# Side-chain changes in a minibinder against Cas2

Target, the bacterial CRISPR-associated endoribonuclease Cas2: MILVSYDISNDKVRTKFAKFLSKFGFRLQYSVFEIHNSEAVLSNIENEIQNVYMKAFTEEDSVIIFNLSATCKKTCYGYAKNEETDVFVIT

Starting binder, 87 residues: GVDKKEIEELKKELEKRVEEAKNKGLEKAIQAYTILIAMLSYALEELEEKGDKEAEKLAKRFMKAAKLILKSSLKDAWNVLVNFFSQ

Predicted structure:
């Protein structure tokens, strides 16, 4: 199971990102998606974030990906410098 | 072992927190509780399908996170979640 949580201030960017995620999974709640458990899907999503969406992010914007396996792995994209730290190792 | 009934109870409490957070417009809290509900659901699924030591370890970890976040305020929920899974 892969969970994507985002906080994107720009309405147009947020709507486009949600539409993009909908290709690979479904919304659980406000700004949280469940994504198909596929390495290829995860790689595609991460590449799109890095190459397309991060360019539109402000300091308030972030995307966090939880890759649920035997251990949880958190990956953060965007601006999380205030108090965020990096995360668990997944095996 | 891991008590699956306790996991279901924690999920119910988190669902109440989601509704409370929605009523107050606390988007970060909604996200945090939703993530933990999904994590606990995944842990239950792993316990039922595999029931091995790894599934129990995962379930205990997510239960610990859920218990911690339920002791915090709605405004602190996101930071509690992130801090728990950062270390």
């Amino acid at each position: 199971m892969i969970l994507v949580s985002y906080d994107i201030s720009n309405d147009k960017v947020r709507t486009k990102f949600a539409k993009f995620l909908s290709k690979f999974g479904f919304r659980l709640q406000y700004s949280v998606f469940e994504i198909h458990n596929s390495e290829a899907v995860l790689s595609n999503i991460e590449n799109e974030i890095q190459n397309v969406y991060m360019k539109a992010f402000t300091e308030e914007d972030s995307v966090i990906i939880f890759n649920l396996s035997a251990t949880c792995k958190k990956t953060c994209y965007g601006y999380a410098k205030n108090e965020e730290t990096d995360v668990f190792v997944i095996t | 072992g891991v008590d699956k009934k306790e996991i279901e109870e924690l999920k119910k409490e988190l669902e109440k927190r989601v509704e409370e957070a929605k009523n107050k417009g606390l988007e970060k809290a909604i996200q945090a509780y939703t993530i933990l509900i999904a994590m606990l659901s995944y842990a239950l699924e792993e316990l039922e399908e595999k029931g091995d030591k790894e599934a129990e370890k995962l379930a205990k970890r997510f239960m610990k996170a859920a218990k911690l976040i339920l002791k915090s305020s709605l405004k602190d929920a996101w930071n509690v979640l992130v801090n728990f899974f950062s270390q």

The site centers on target strand residues Leu3, Ser5, Val32, Ile64, Phe66 and Lys74, flanked by loops and helical residues. The binder meets it mainly through helices 2 and 4. All structures and outcomes here are computed predictions, and real binding may differ.

Each mutant is compared with the current lead, initially the starting binder. Changed residues belong to the binder, and the partners they contact belong to Cas2.

## Gln87Trp

Gln87, at the binder's C-terminus, has no consistent partner. Tryptophan here is predicted to destabilize the complex. It rests on target Phe66, but the binder shifts, so accommodating the ring may cost more than the contact returns.

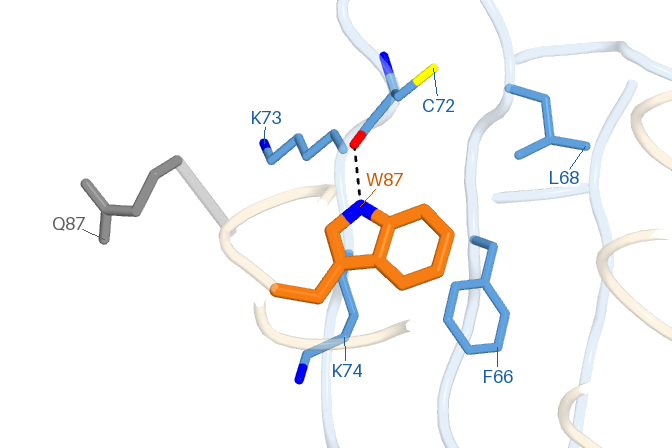
Gln87Trp near target Phe66 and Lys74, with the old side chain gray, the new one orange and target residues blue. The close-ups each come from a single predicted structure, whose polar contacts are dashed; some don't hold up in repeat predictions, and the text doesn't count them.

## Ile35Phe + Arg61Met

Ile35 in helix 2 packs against target Phe66, while Arg61 in helix 3 grazes Thr71 and Cys72. The pair is predicted to be severely damaging. No reliable binding arrangement emerges. Crowding by phenylalanine is plausible, but the arginine's removal could also be responsible.

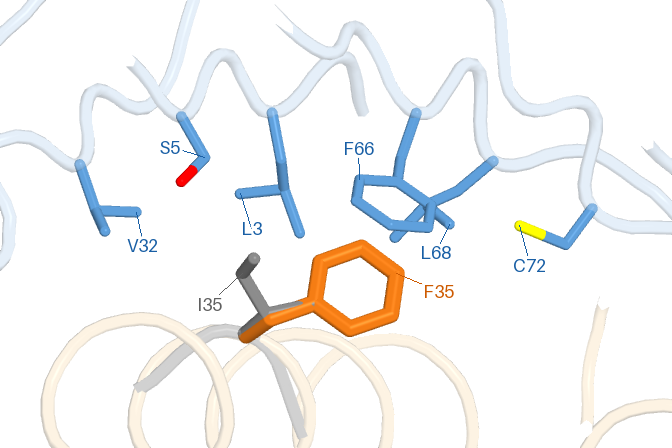
Ile35Phe near target Leu3, Ser5 and Phe66.

## Gln31Leu + Asn79Arg

Gln31 in helix 2 hydrogen-bonds to target Ser5 and lies against Val32; Asn79 in helix 4 only brushes Glu83. Together the changes are predicted to destabilize the complex greatly. The binder's placement becomes uncertain, perhaps because leucine cannot supply glutamine's hydrogen bond.

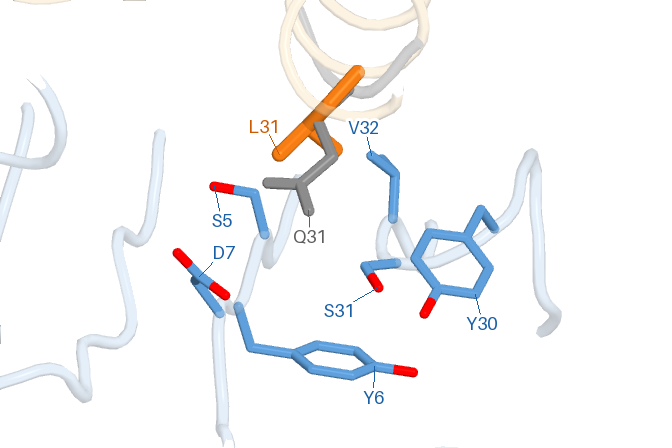
Gln31Leu near target Ser5, Tyr6 and Val32.

## Ala38Phe + Leu58Val

Ala38 in helix 2 sits on target Leu3, and Leu58 in helix 3 skims Ser69, Ala70 and Cys72. This mutant is predicted to be damaging. Phe38 contacts Leu28 instead of Leu3, and Val58 meets Ala70. The ring may be too large for the alanine's space, though the two effects cannot be separated.

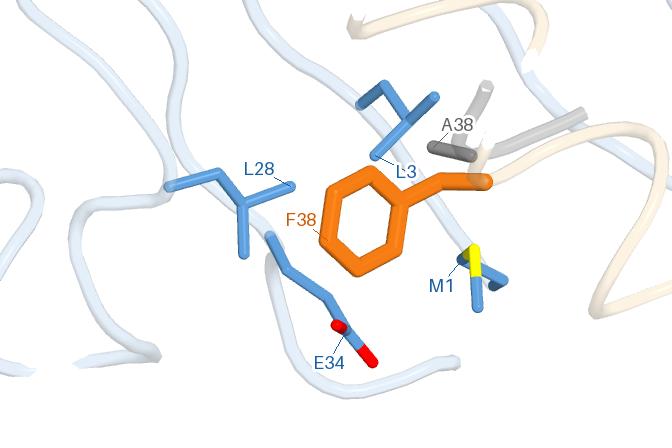
Ala38Phe near target Leu3 and Leu28.

## Gln31Val + Ala38Ile

These changes replace the glutamine bonded to target Ser5 and the alanine on Leu3. The complex is predicted to be destabilized. Val31 keeps only the Val32 contact, Ile38 spreads across Met1, Leu3 and Leu28, and binder Thr34 leaves Val32. The extra nonpolar packing apparently does not offset the lost interactions.

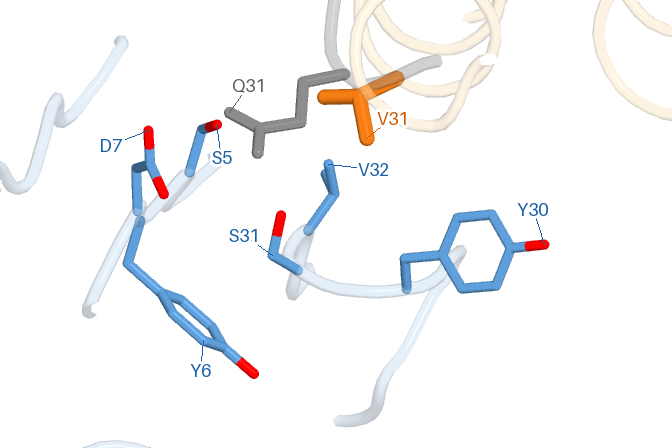
Gln31Val near target Ser5 and Val32.

## Glu27His

Glu27 in helix 2 leans on target Tyr30. Histidine is predicted to be advantageous, and this mutant becomes the current lead. The Tyr30 contact persists, and the backbone of binder Val82 gains a hydrogen bond to target Lys74. An imidazole may suit the aromatic neighbor better, and removing a negative charge near target Asp7 could also help.

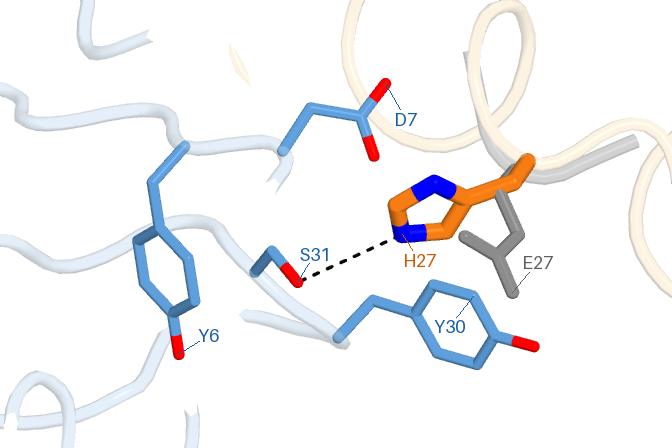
Glu27His near target Asp7 and Tyr30.

## Tyr42Val

Tyr42 in helix 2 spans target Met1 and Leu68. Shortening it to valine is predicted to destabilize the complex. Val42 reaches only Met1, and the binder moves. Some contacts form elsewhere, but binder Gln31 loses its hold on the Tyr6 backbone and Val32. The tyrosine's reach probably helps seat the helix.

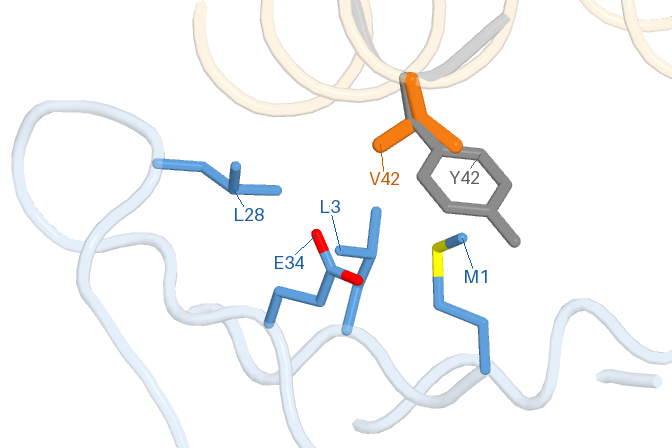
Tyr42Val near target Met1 and Leu3.

## Gln31Met + Ala38Ile

In the current lead, Gln31 hydrogen-bonds to target Ser5 and the Tyr6 backbone and touches Val32, while Ala38 rests on Leu3. The combination is predicted to be highly damaging. Met31 merely lies against target Ser31, and Ile38 again covers Met1, Leu3 and Leu28. Because Ile38 also accompanied Val31, methionine may be the poorer substitute, although the lead has since acquired His27.

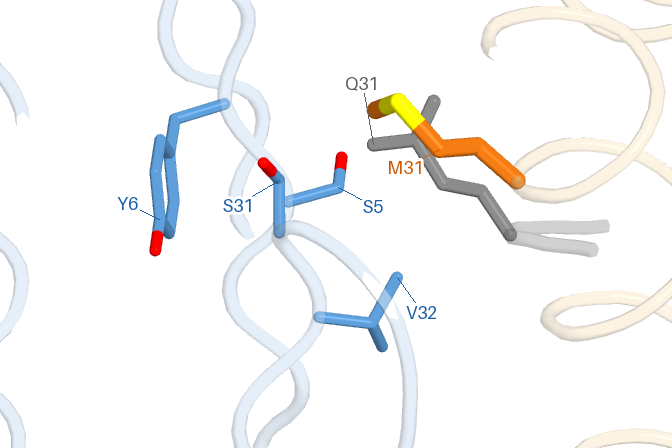
Gln31Met near target Ser5, Tyr6 and Ser31.

## Lys28Gln + Phe85Ile

Lys28 in helix 2 forms a salt bridge with target Asp7, and Phe85 in helix 4 covers Phe66 and Cys72. Marked destabilization is predicted. Gln28 only grazes Asn82. Ile85 keeps the old partners and adds Lys73 and Lys74, but binder Met39 leaves Phe66 and Tyr42 leaves Leu68. Loss of the charge pair, the aromatic ring or both could account for the result.

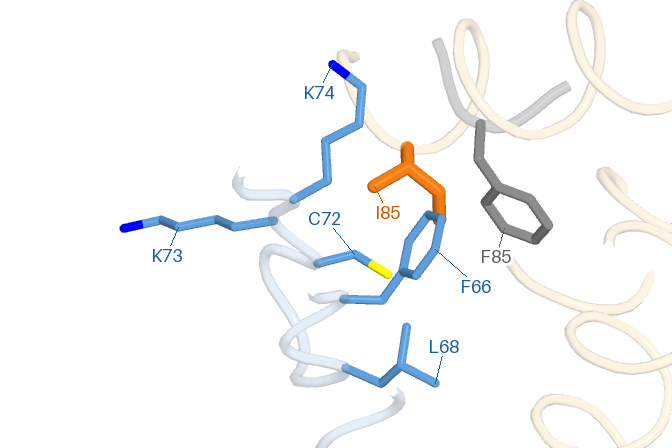
Phe85Ile near target Phe66, Cys72 and Lys74.

## Asn79Arg

Asn79 has no lasting target contact in the current lead. Arginine is predicted to be tolerated, with no clear benefit, and is not retained. It only brushes target Asn82 and Glu84, probably too loosely to matter. This points to leucine as the likelier problem in Gln31Leu + Asn79Arg.

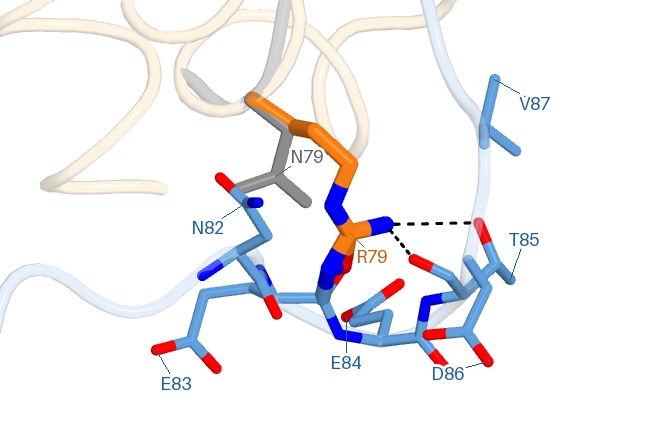
Asn79Arg near target Asn82, Glu83 and Glu84.

## Lys22Arg + Val82Leu

Lys22 in helix 1 hydrogen-bonds to target Gln29, and the backbone of Val82 in helix 4 bonds to Lys74. Predicted stability is essentially unchanged, so the current lead stands. Both bonds survive, and Leu82 adds packing on Ile64 and Glu84. Binder Ser86 loses its bond to Lys74, which may cancel that gain.

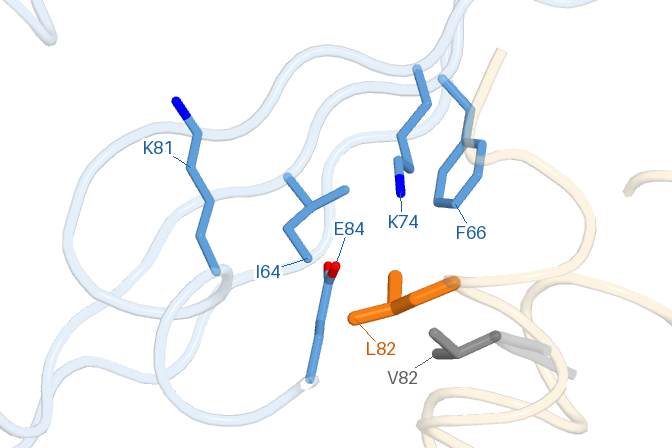
Val82Leu near target Ile64, Lys74 and Glu84.

## Lys22His + Ala38Leu

Here the lysine bonded to target Gln29 changes along with the alanine on Leu3. The mutant is predicted to destabilize the complex severely. His22 finds no regular partner, Leu38 contacts Leu3 and Leu28, and the binder shifts, separating its Thr34 from Val32 and its Phe85 from Phe66. Histidine may be too short, leucine too bulky, or both.

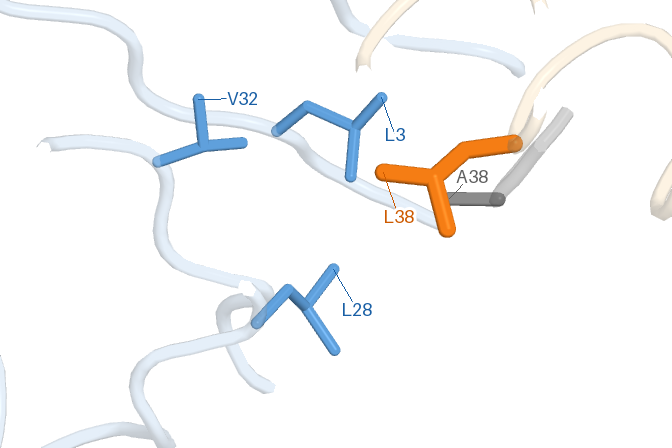
Ala38Leu near target Leu3, Leu28 and Val32.

## Ala38Val + Trp78Phe

Ala38 contacts target Leu3, and Trp78 in helix 4 contacts Ile64. These changes are predicted to stabilize the complex, and both enter the current lead. Val38 nestles among Leu3, Gln29 and Val32, while Phe78 reaches Ile64, Tyr79 and Ala80. The binder resettles, with its Lys28 engaging Glu60, Ser62 and Tyr79 and its Gln31 releasing Tyr6 and Val32. Valine may fill a space that larger residues overfill, but the smaller ring at position 78 could equally drive the gain.

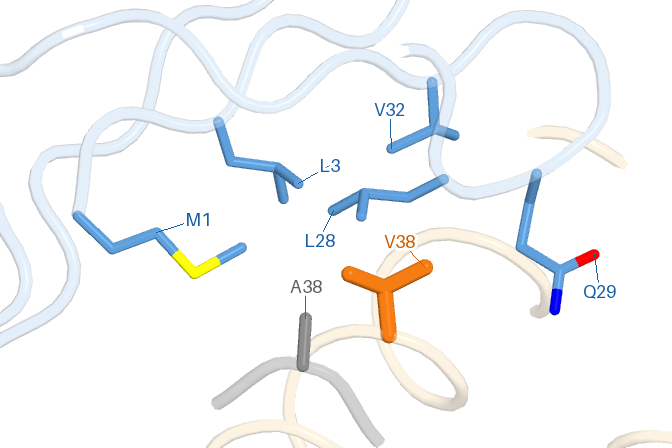
Ala38Val near target Leu3, Gln29 and Val32.

## Asn79Arg + Ser86Thr

Asn79 now grazes target Tyr79, and Ser86 in helix 4 hydrogen-bonds to Lys74. The pair is predicted to be advantageous and is carried forward. Arg79 lies against Glu83, a complementary charge, and Thr86 preserves the Lys74 bond. Arginine alone made little difference earlier, so the benefit may come from threonine or from the new binding position giving arginine a partner.

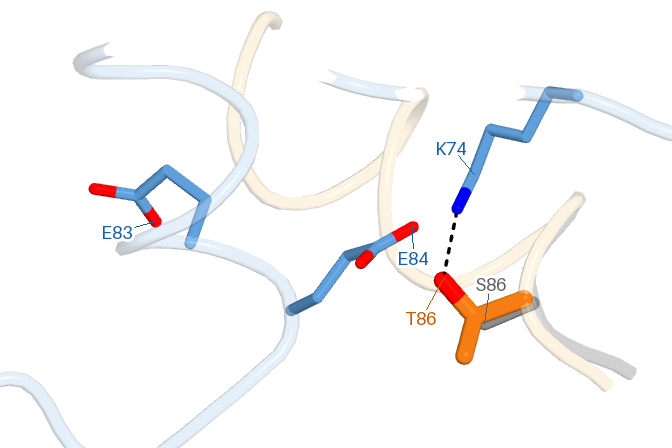
Ser86Thr near target Lys74, Glu83 and Glu84.

## Ile35Met

Ile35 now packs against target Ser5 and Phe66. Methionine is predicted to be strongly damaging. It keeps both partners and adds Leu3, yet in helix 3, binder Leu58 leaves Ser69 and Arg61 loses its bond to the Ala70 backbone. Taken with the phenylalanine mutant, this suggests that the position needs isoleucine's compact, branched shape.

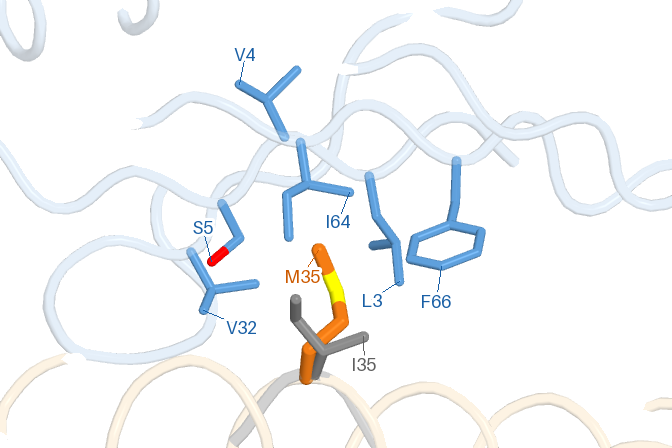
Ile35Met near target Leu3, Ser5 and Phe66.

## Gln31Asn + Arg61Ala

Gln31 hydrogen-bonds to target Ser62 and to the side chain and backbone of Ser5; Arg61 bonds to the backbone of Ala70 and Thr71. A large loss of stability is predicted. Asn31 only touches Val32, Ala61 meets Ile90, and the binder is displaced. Both replacements are probably too short for the original bonds, and alanine has no polar side chain, so either could be responsible.

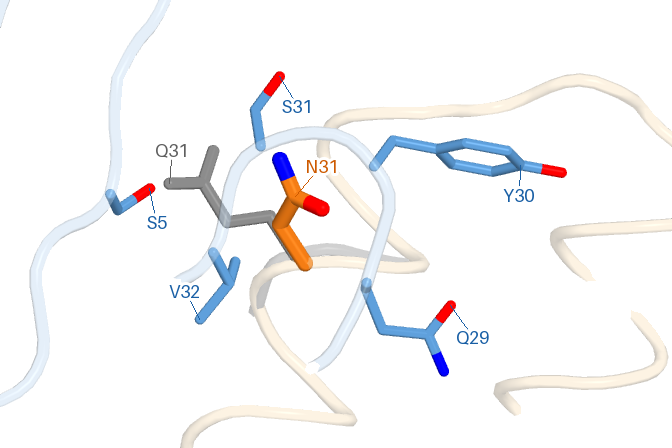
Gln31Asn near target Ser5, Ser31 and Val32.

## The resulting design

The best design carries Glu27His + Ala38Val + Trp78Phe + Asn79Arg + Ser86Thr. Its interface is modelled with confidence, and it is predicted to form a far more stable complex than the starting binder.

Final sequence: GVDKKEIEELKKELEKRVEEAKNKGLHKAIQAYTILIVMLSYALEELEEKGDKEAEKLAKRFMKAAKLILKSSLKDAFRVLVNFFTQ

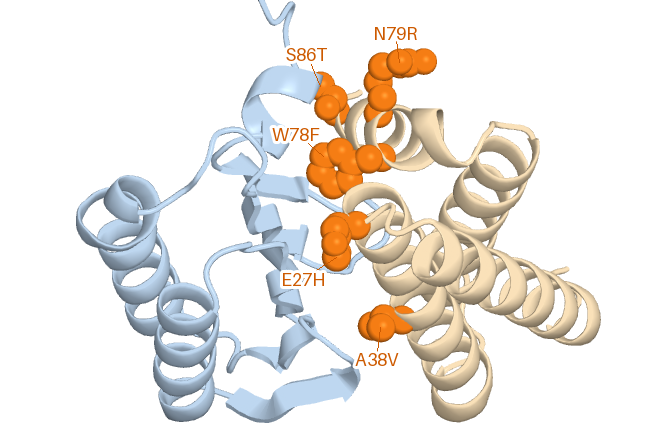
The final complex, with Cas2 pale blue, the binder pale orange and side chains that differ from the start as orange spheres.

## What the predictions favor against Cas2

The predictions favor closely fitted nonpolar residues along binder helix 2: isoleucine at 35 against target Phe66, valine at 38 against Leu3 and Val32, and Met39 and Tyr42 around Leu68. In helix 4, binder Phe78 and Phe85 cover target Ile64 and Phe66. Histidine is preferred to glutamate at binder position 27.

Polar contacts appear to need sufficient reach. Binder Gln31 bonds to target Ser5 and Ser62, and every mutant replacing it fares worse, although each carries a second change. The same caveat applies to binder Arg61, which holds the target backbone at Ala70 and Thr71. A hydroxyl at binder position 86 serves target Lys74, and arginine at 79 sits comfortably beside Glu83.

The predictions argue against methionine at binder position 35, valine at 42 and tryptophan at 87 and, less directly, against phenylalanine at 35, residues larger than valine at 38, and replacing Lys28 and Phe85 together. An added contact is a poor guide when it disturbs the rest of the interface.